# A minibinder against methionine–tRNA ligase

Target, methionine–tRNA ligase: MAEEISYADFERVDIRVGTIIEASPFPEARKPAFKLLIDFGPEIGIKKSSAQITVHYTLETLIGRQVLGVVNFPPRQIGPFRSEVLTLGFEDGNGAIVLAAVEQPVPNGMKMM

Starting binder: GRSVNEQFGQTEAFIAQLEEMKGELAEDFARNGGSRELFRQSDRLFRKFLRQANARLAELKREAAQ

Here is the predicted structure of the unmutated complex.
């Protein structure tokens, strides 16, 4: 479906591994969502994100989980919340979101290749 | 490639960010309450990553002295 790309095109999307260090409710969101603080290591730092992941996840099960995030989008303002990273996931067969993840532990901040 | 001095500065800023956000978590819990379990999980990770970052800072200091 999508057109062919170059390796350079792939590298322009800066995808990093981070660890969720805080998760909290996001009542200001129009759809059910959680707010996240994600540690992407010293080069990138700690970043804010939000995700519509309330179906398969609880606040407790999210803390300590490694996730993938695109770190080079412009920040988005969502009410009083400034979202800095796009947390990556997939729709399941029922329209809920399942997080993309690493199969083994990876140091925070490592770039997808 | 970043230089040792640049990596040192990045690590110092990261430690400061971790300490600031850990303090904000503690203040929010003290003022507003919430799940003790969630607080302890987050606090444990902040402490773990602070230990790792401080260890890295010490390593960089030794490299700069060579």

None of these binders was made or assayed, so every structure and every effect on binding is a computed prediction.

## Trial 1: Q10V/L18W/S42G

With Q10V/L18W/S42G, computed binding went down sharply. In the starting binder, Gln10 and Leu18 sat on helix 1, the former grazing target Pro42 and Glu43 and the latter resting against target Ile46. Ser42, on binder helix 2, hydrogen-bonded to the backbone of target Ile21.

The variant could not be placed reliably on the target. Tryptophan may have crowded the interface, and glycine lacks a hydroxyl and tends to loosen helices, but no single mutation could be blamed. The starting design remained the running best.

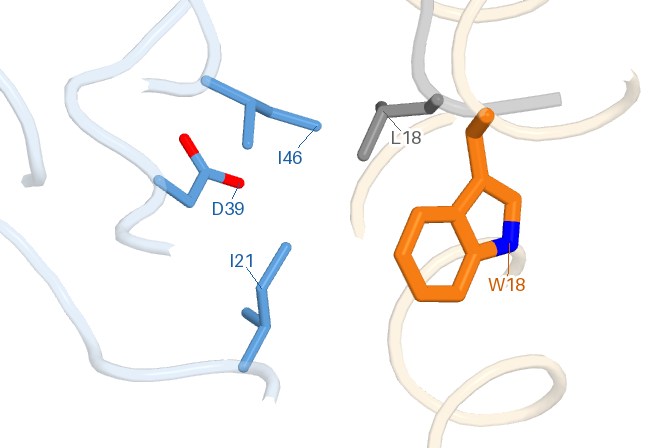
L18W with the variant laid onto the earlier pose, showing the old side chain in gray, the new one in orange and target Ile21, Asp39 and Ile46 in blue. Each close-up shows one of several predicted models, with close polar atoms joined by dashes; the description keeps to bonds found in a majority of the models.

## Trial 2: R2L

R2L was predicted to strengthen binding and was carried forward. Arg2, in a binder loop, had lain against target Glu43 and formed a salt bridge with it, whereas leucine made no lasting contact with the target. The contacts did not explain the gain, although exposed salt bridges often contribute little because water solvates both charges well.

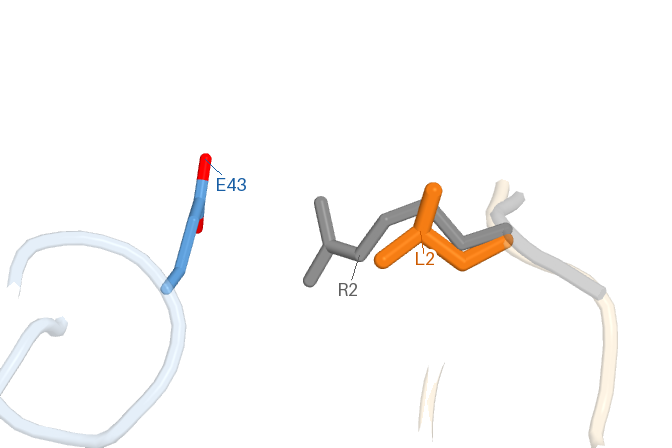
R2L beside target Glu43.

## Trial 3: L18M

L18M ranked far worse than the running best and was dropped. Methionine did not maintain leucine's contact with target Ile46, the binder shifted, and its Leu38, on the other helix, lost contact with target Ile63. Both side chains are hydrophobic and similar in size, which suggested that leucine's branched shape helped to seat the whole binder.

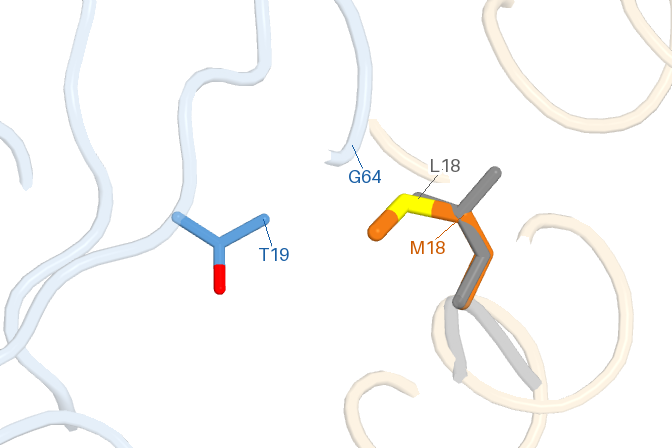
L18M with the old binder laid onto the new pose, shown with target Thr19 and Gly64.

## Trial 4: T11M/L45W/F49N

The predicted effect of T11M/L45W/F49N was strongly negative, and the running best stood. Binder Thr11 had only brushed target Pro42. On binder helix 2, Leu45 had covered target Ile21, Ile63 and Gly64, while Phe49 lay against target Thr19, Ile21 and Asp39.

No dependable model of the complex emerged. Tryptophan may have been too large for the space between the isoleucines, but its effect could not be separated from those of the other mutations.

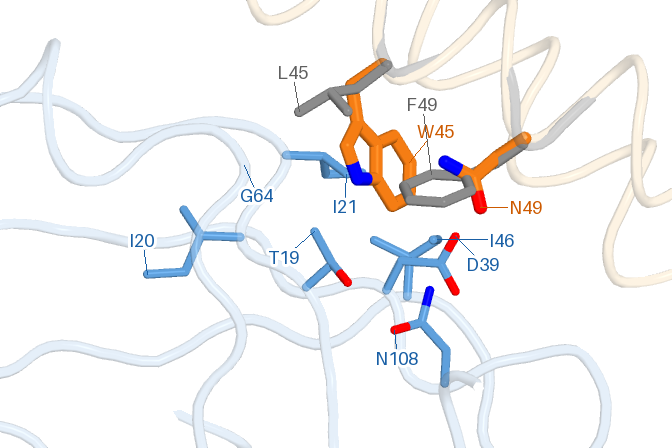
L45W/F49N overlaid on the earlier pose, with target residues including Thr19, Ile21, Asp39 and Gly64.

## Trial 5: L18P

L18P was predicted to weaken binding greatly and was discarded. Binder Leu18 had leaned on target Ile46, and with proline there the binder found no well-defined position. Proline lacks the amide hydrogen that a helical backbone needs, so it probably distorted helix 1 as well as removing the leucine contact.

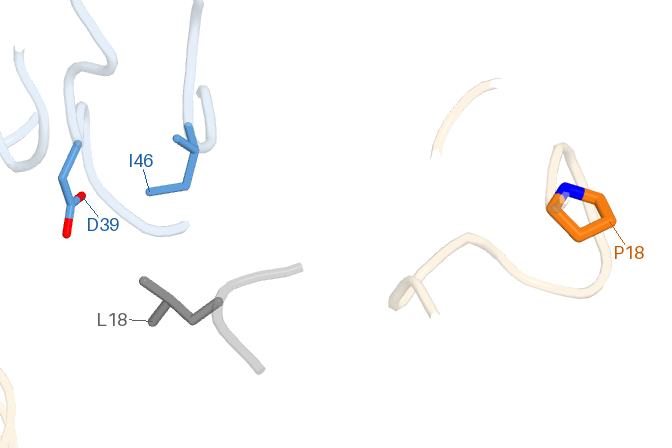
L18P overlaid on the earlier pose, near target Asp39 and Ile46.

## Trial 6: F14Q

Computed binding went down steeply with F14Q, which was not kept. The ring of Phe14, on binder helix 1, had spread across target Asp39 and the loop residues Gly41, Pro42 and Gly45. Glutamine still reached Gly41 and Pro42 and formed a hydrogen bond to Asp39, but it lost Gly45. The new bond apparently could not make up for the broad, rigid face of an aromatic ring.

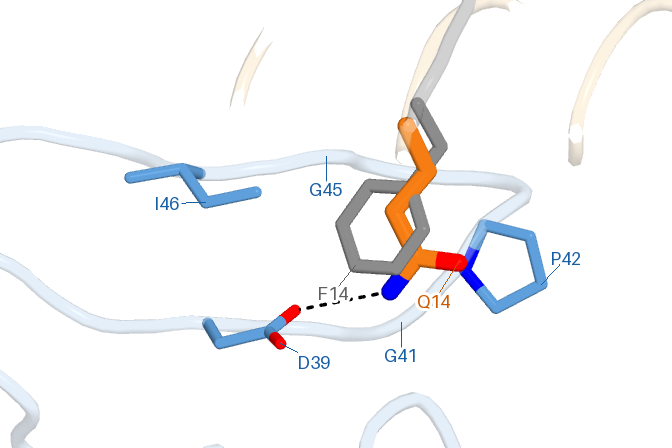
F14Q among target Asp39, Gly41, Pro42, Gly45 and Ile46.

## Trial 7: Q17Y

Q17Y ranked much worse, leaving the running best unchanged. Gln17, on binder helix 1, had both nestled against target Ile46 and hydrogen-bonded to its backbone. The tyrosine variant gave no trustworthy pose. A backbone partner has little freedom to move, so the longer, stiffer side chain probably could not reproduce the geometry of the glutamine amide.

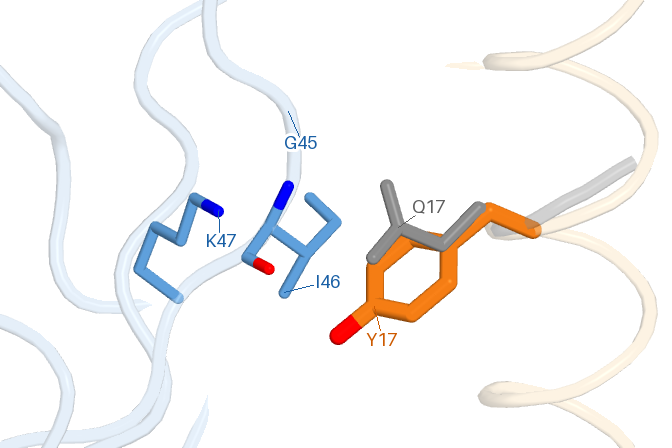
Q17Y overlaid on the earlier pose, beside target Gly45, Ile46 and Lys47.

## Trial 8: Q10K/L18Q/L38F

Q10K/L18Q/L38F had a large negative predicted effect and was set aside. In the running best, Gln10 contacted target Pro42 and Glu43, Leu18 met target Ile46, and Leu38 fitted against target Leu59, Glu60 and Ile63.

The variant's placement was too uncertain to read new contacts. A polar residue at binder position 18 was a plausible cause, given the earlier single mutations there, though the added charge or the bulkier ring may also have mattered.

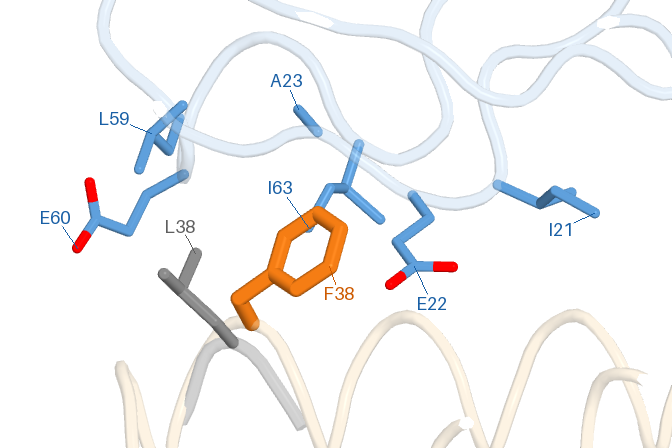
L38F overlaid on the earlier pose, with target residues including Leu59, Glu60 and Ile63.

## Trial 9: S42F

S42F sent computed binding far down and was rejected. Binder Ser42 had come close enough to hydrogen-bond with the backbone of target Ile21, in a strand, and the variant yielded no convincing complex. Phenylalanine's side chain cannot make that bond, and its bulk probably held helix 2 away from the strand.

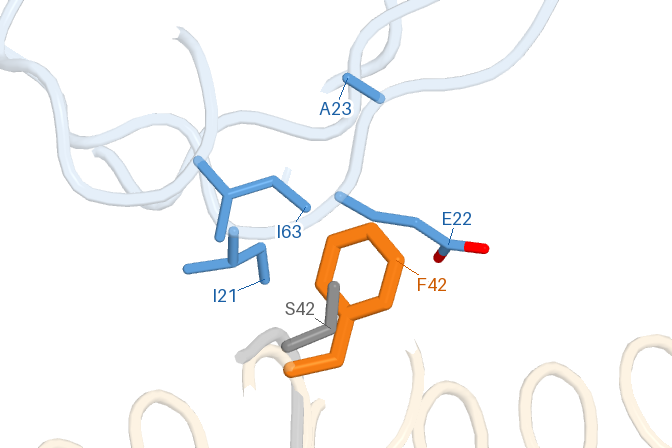
S42F overlaid on the earlier pose, near target Ile21, Glu22, Ala23 and Ile63.

## Trial 10: F14Y

The predicted effect of F14Y was positive, and it joined R2L in the running best. Tyrosine retained the contacts with target Asp39, Gly41 and Pro42, gave up Gly45, and added a hydrogen bond to Asp39.

Glutamine at this binder position had also bonded to Asp39, yet had ranked far worse. The comparison suggested that a donor for the carboxylate paid off when the aromatic ring stayed in place against the target loop.

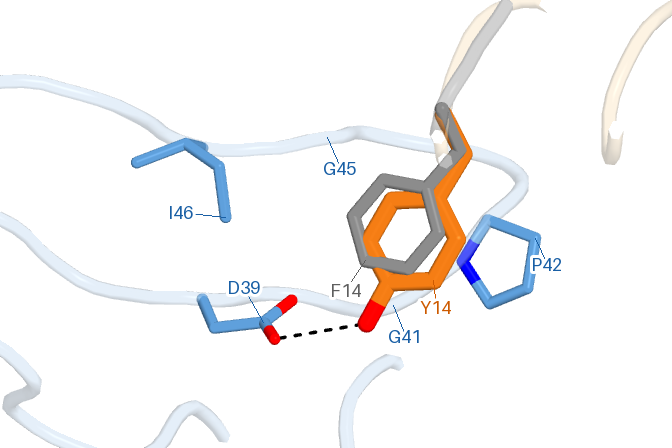
F14Y among target Asp39, Gly41, Pro42, Gly45 and Ile46.

## Trial 11: Q10A/L38M/F49I

Q10A/L38M/F49I ranked worse and was not carried forward. Binder Ala10 only skimmed target Pro42 and Glu43, where glutamine had made fuller contact. Met38 kept the same target partners as leucine, while Ile49 held target Asp39 but lost Thr19 and Ile21.

Elsewhere, binder Leu2 and Tyr14 picked up target Glu43 and Gly45, respectively, and binder Leu45 and Phe46 let go of target Gly64 and Glu22. Looser packing along helix 2 may have contributed, but the cause was not isolated.

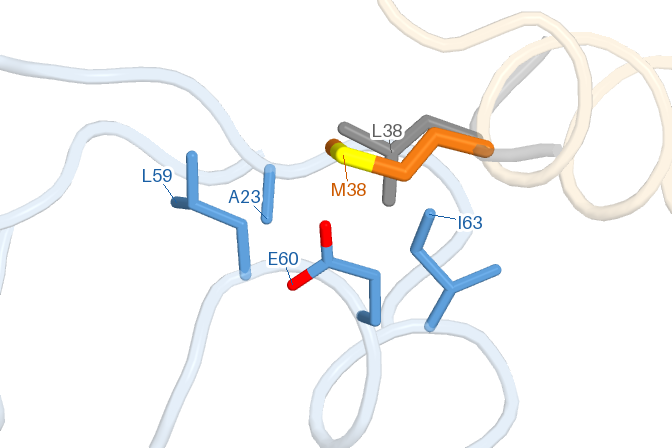
L38M with target Ala23, Leu59, Glu60 and Ile63.

## Trial 12: E37I

E37I left computed binding essentially unchanged and was not adopted. Glu37, on binder helix 2, had hardly reached target Glu60, whereas isoleucine settled against it. Removing a like charge and adding contact brought no evident benefit, perhaps because the position lay at the rim of the interface.

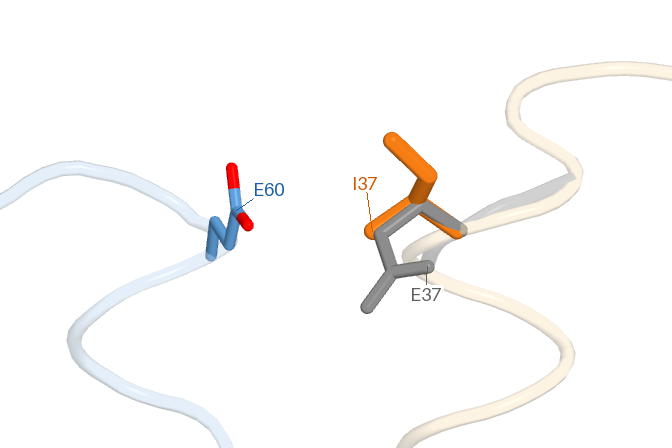
E37I beside target Glu60.

## Trial 13: L2Y/M21L/F46Y

L2Y/M21L/F46Y was predicted to strengthen binding, and the variant, which retained Tyr14, became the running best. Unlike the leucine it replaced, binder Tyr2 lay against target Glu43 and hydrogen-bonded to it. Leu21, on binder helix 1, preserved methionine's contact with target Ile46. On helix 2, binder Tyr46 kept phenylalanine's contacts with target Ile21 and Glu22 and added a hydrogen bond to Glu22.

Binder Tyr14 also gained target Ile46, while binder Gln10 lost target Pro42. F46Y echoed F14Y by keeping a ring and offering a hydroxyl to an acidic residue, but the gain could be assigned only to the three mutations together.

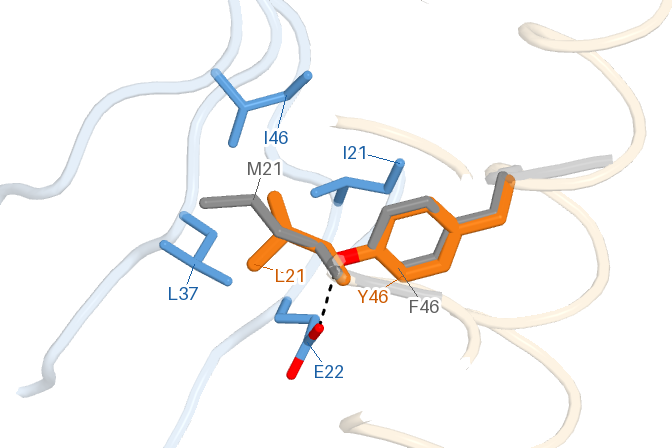
F46Y and M21L with target Ile21, Glu22, Leu37 and Ile46.

## Trial 14: Y2F

Y2F ranked about level with the running best, so tyrosine stayed. Phenylalanine still rested on target Glu43 but could not hydrogen-bond to it. That bond therefore seemed to count for little, in keeping with the dispensable salt bridge from the same binder position.

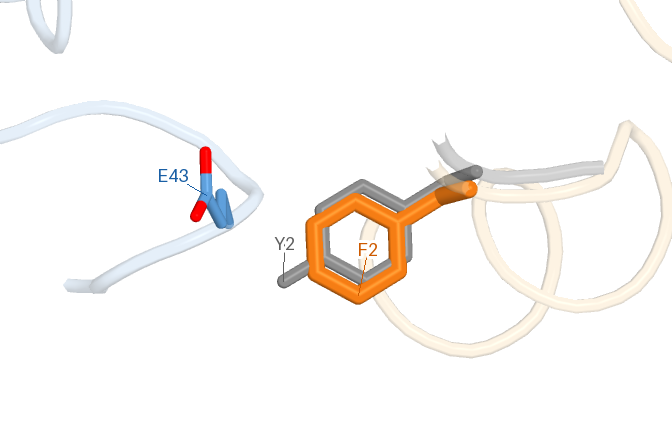
Y2F beside target Glu43.

## Trial 15: S42Q

With S42Q, computed binding went down, and serine was retained. Glutamine preserved the hydrogen bond to the backbone of target Ile21 and added contact with target Ile63. However, binder Tyr2 lost its bond to target Glu43, and binder Tyr14 and Leu38 parted from target Ile46 and Leu59, respectively. These scattered losses suggested that accommodating the longer side chain disturbed the fit of both helices.

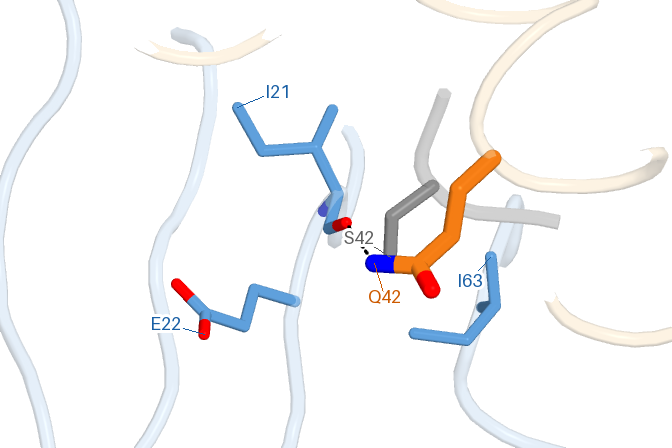
S42Q with target Ile21, Glu22 and Ile63.

## Trial 16: T11Y

The predicted effect of T11Y was neutral, and the running best stood. Thr11, on binder helix 1, had made only glancing contact with target Pro42, while tyrosine lay against it. Aromatic rings often pair well with proline, but here, as with E37I, extra contact at a marginal position seemed to add little.

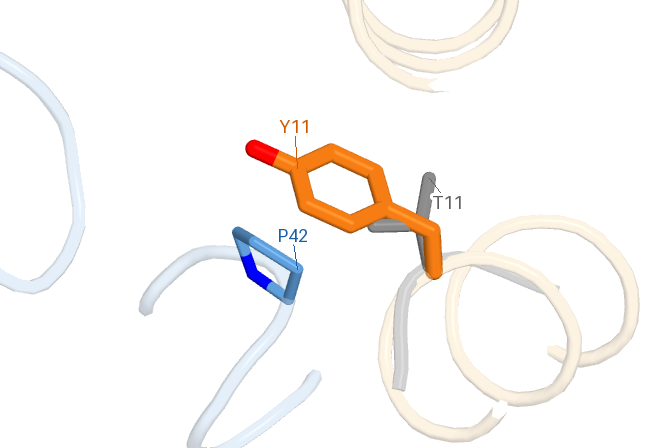
T11Y beside target Pro42.

## Trial 17: F49S

F49S made no appreciable difference to computed binding and was not taken up. Serine exchanged the ring's packing against target Thr19, Ile21 and Asp39 for a hydrogen bond to Asp39, and binder Tyr14 traded target Ile46 for Gly45. Either the new bond offset the lost packing, or this ring had contributed less than its contacts implied.

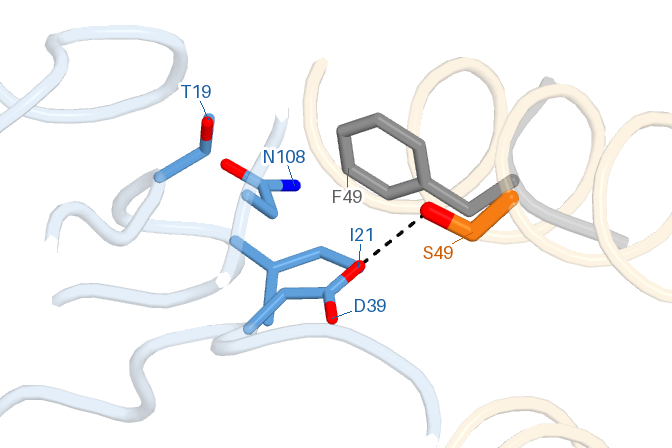
F49S with target Thr19, Ile21, Asp39 and Asn108.

## The final design: R2Y/F14Y/M21L/F46Y

The best design overall came from trial 13. It ranked far better than the start, and its interface was predicted with confidence.

Final binder: GYSVNEQFGQTEAYIAQLEELKGELAEDFARNGGSRELFRQSDRLYRKFLRQANARLAELKREAAQ

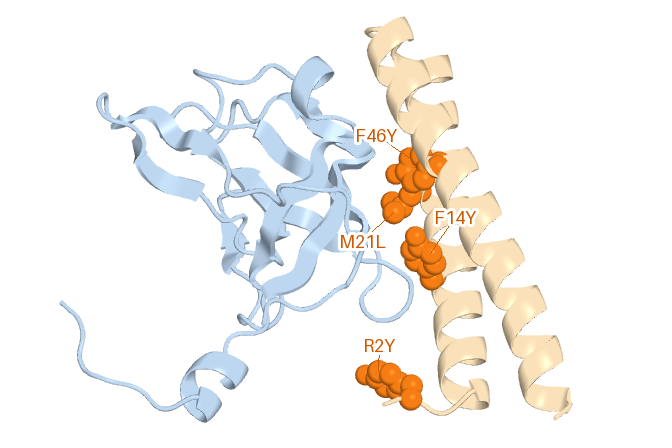
The final complex, with the target in pale blue, the binder in pale orange and the side chains changed by R2Y/F14Y/M21L/F46Y as orange spheres.

## What the target wanted from a binder

On binder helix 1, the predictions favored an aromatic ring at position 14 against target Gly41 and Pro42, preferably tyrosine, which also bonded to target Asp39. Around target Ile46 they favored glutamine at 17 for its backbone hydrogen bond and leucine at 18, where even methionine ranked far worse. Leucine or methionine at 21 completed that cluster.

On helix 2, they favored a small hydrogen-bonding serine at 42, facing the backbone of target Ile21. Binder Leu38, Leu45 and Tyr46 covered the hydrophobic patch of target Ile21, Leu59 and Ile63, with Tyr46 also bonding to target Glu22, although these positions were changed only in combinations. Binder Gln41 bonded to the backbone of target Glu60 and was never varied.

Binder positions 11, 37 and 49 each tolerated a very different side chain, and position 2 did well with uncharged residues. The predictions argued against replacing Leu18, removing the ring at 14, or adding bulk at 17 or 42. Overall, they favored hydrogen bonds to the target's acidic residues when these were added without sacrificing the packing already in place.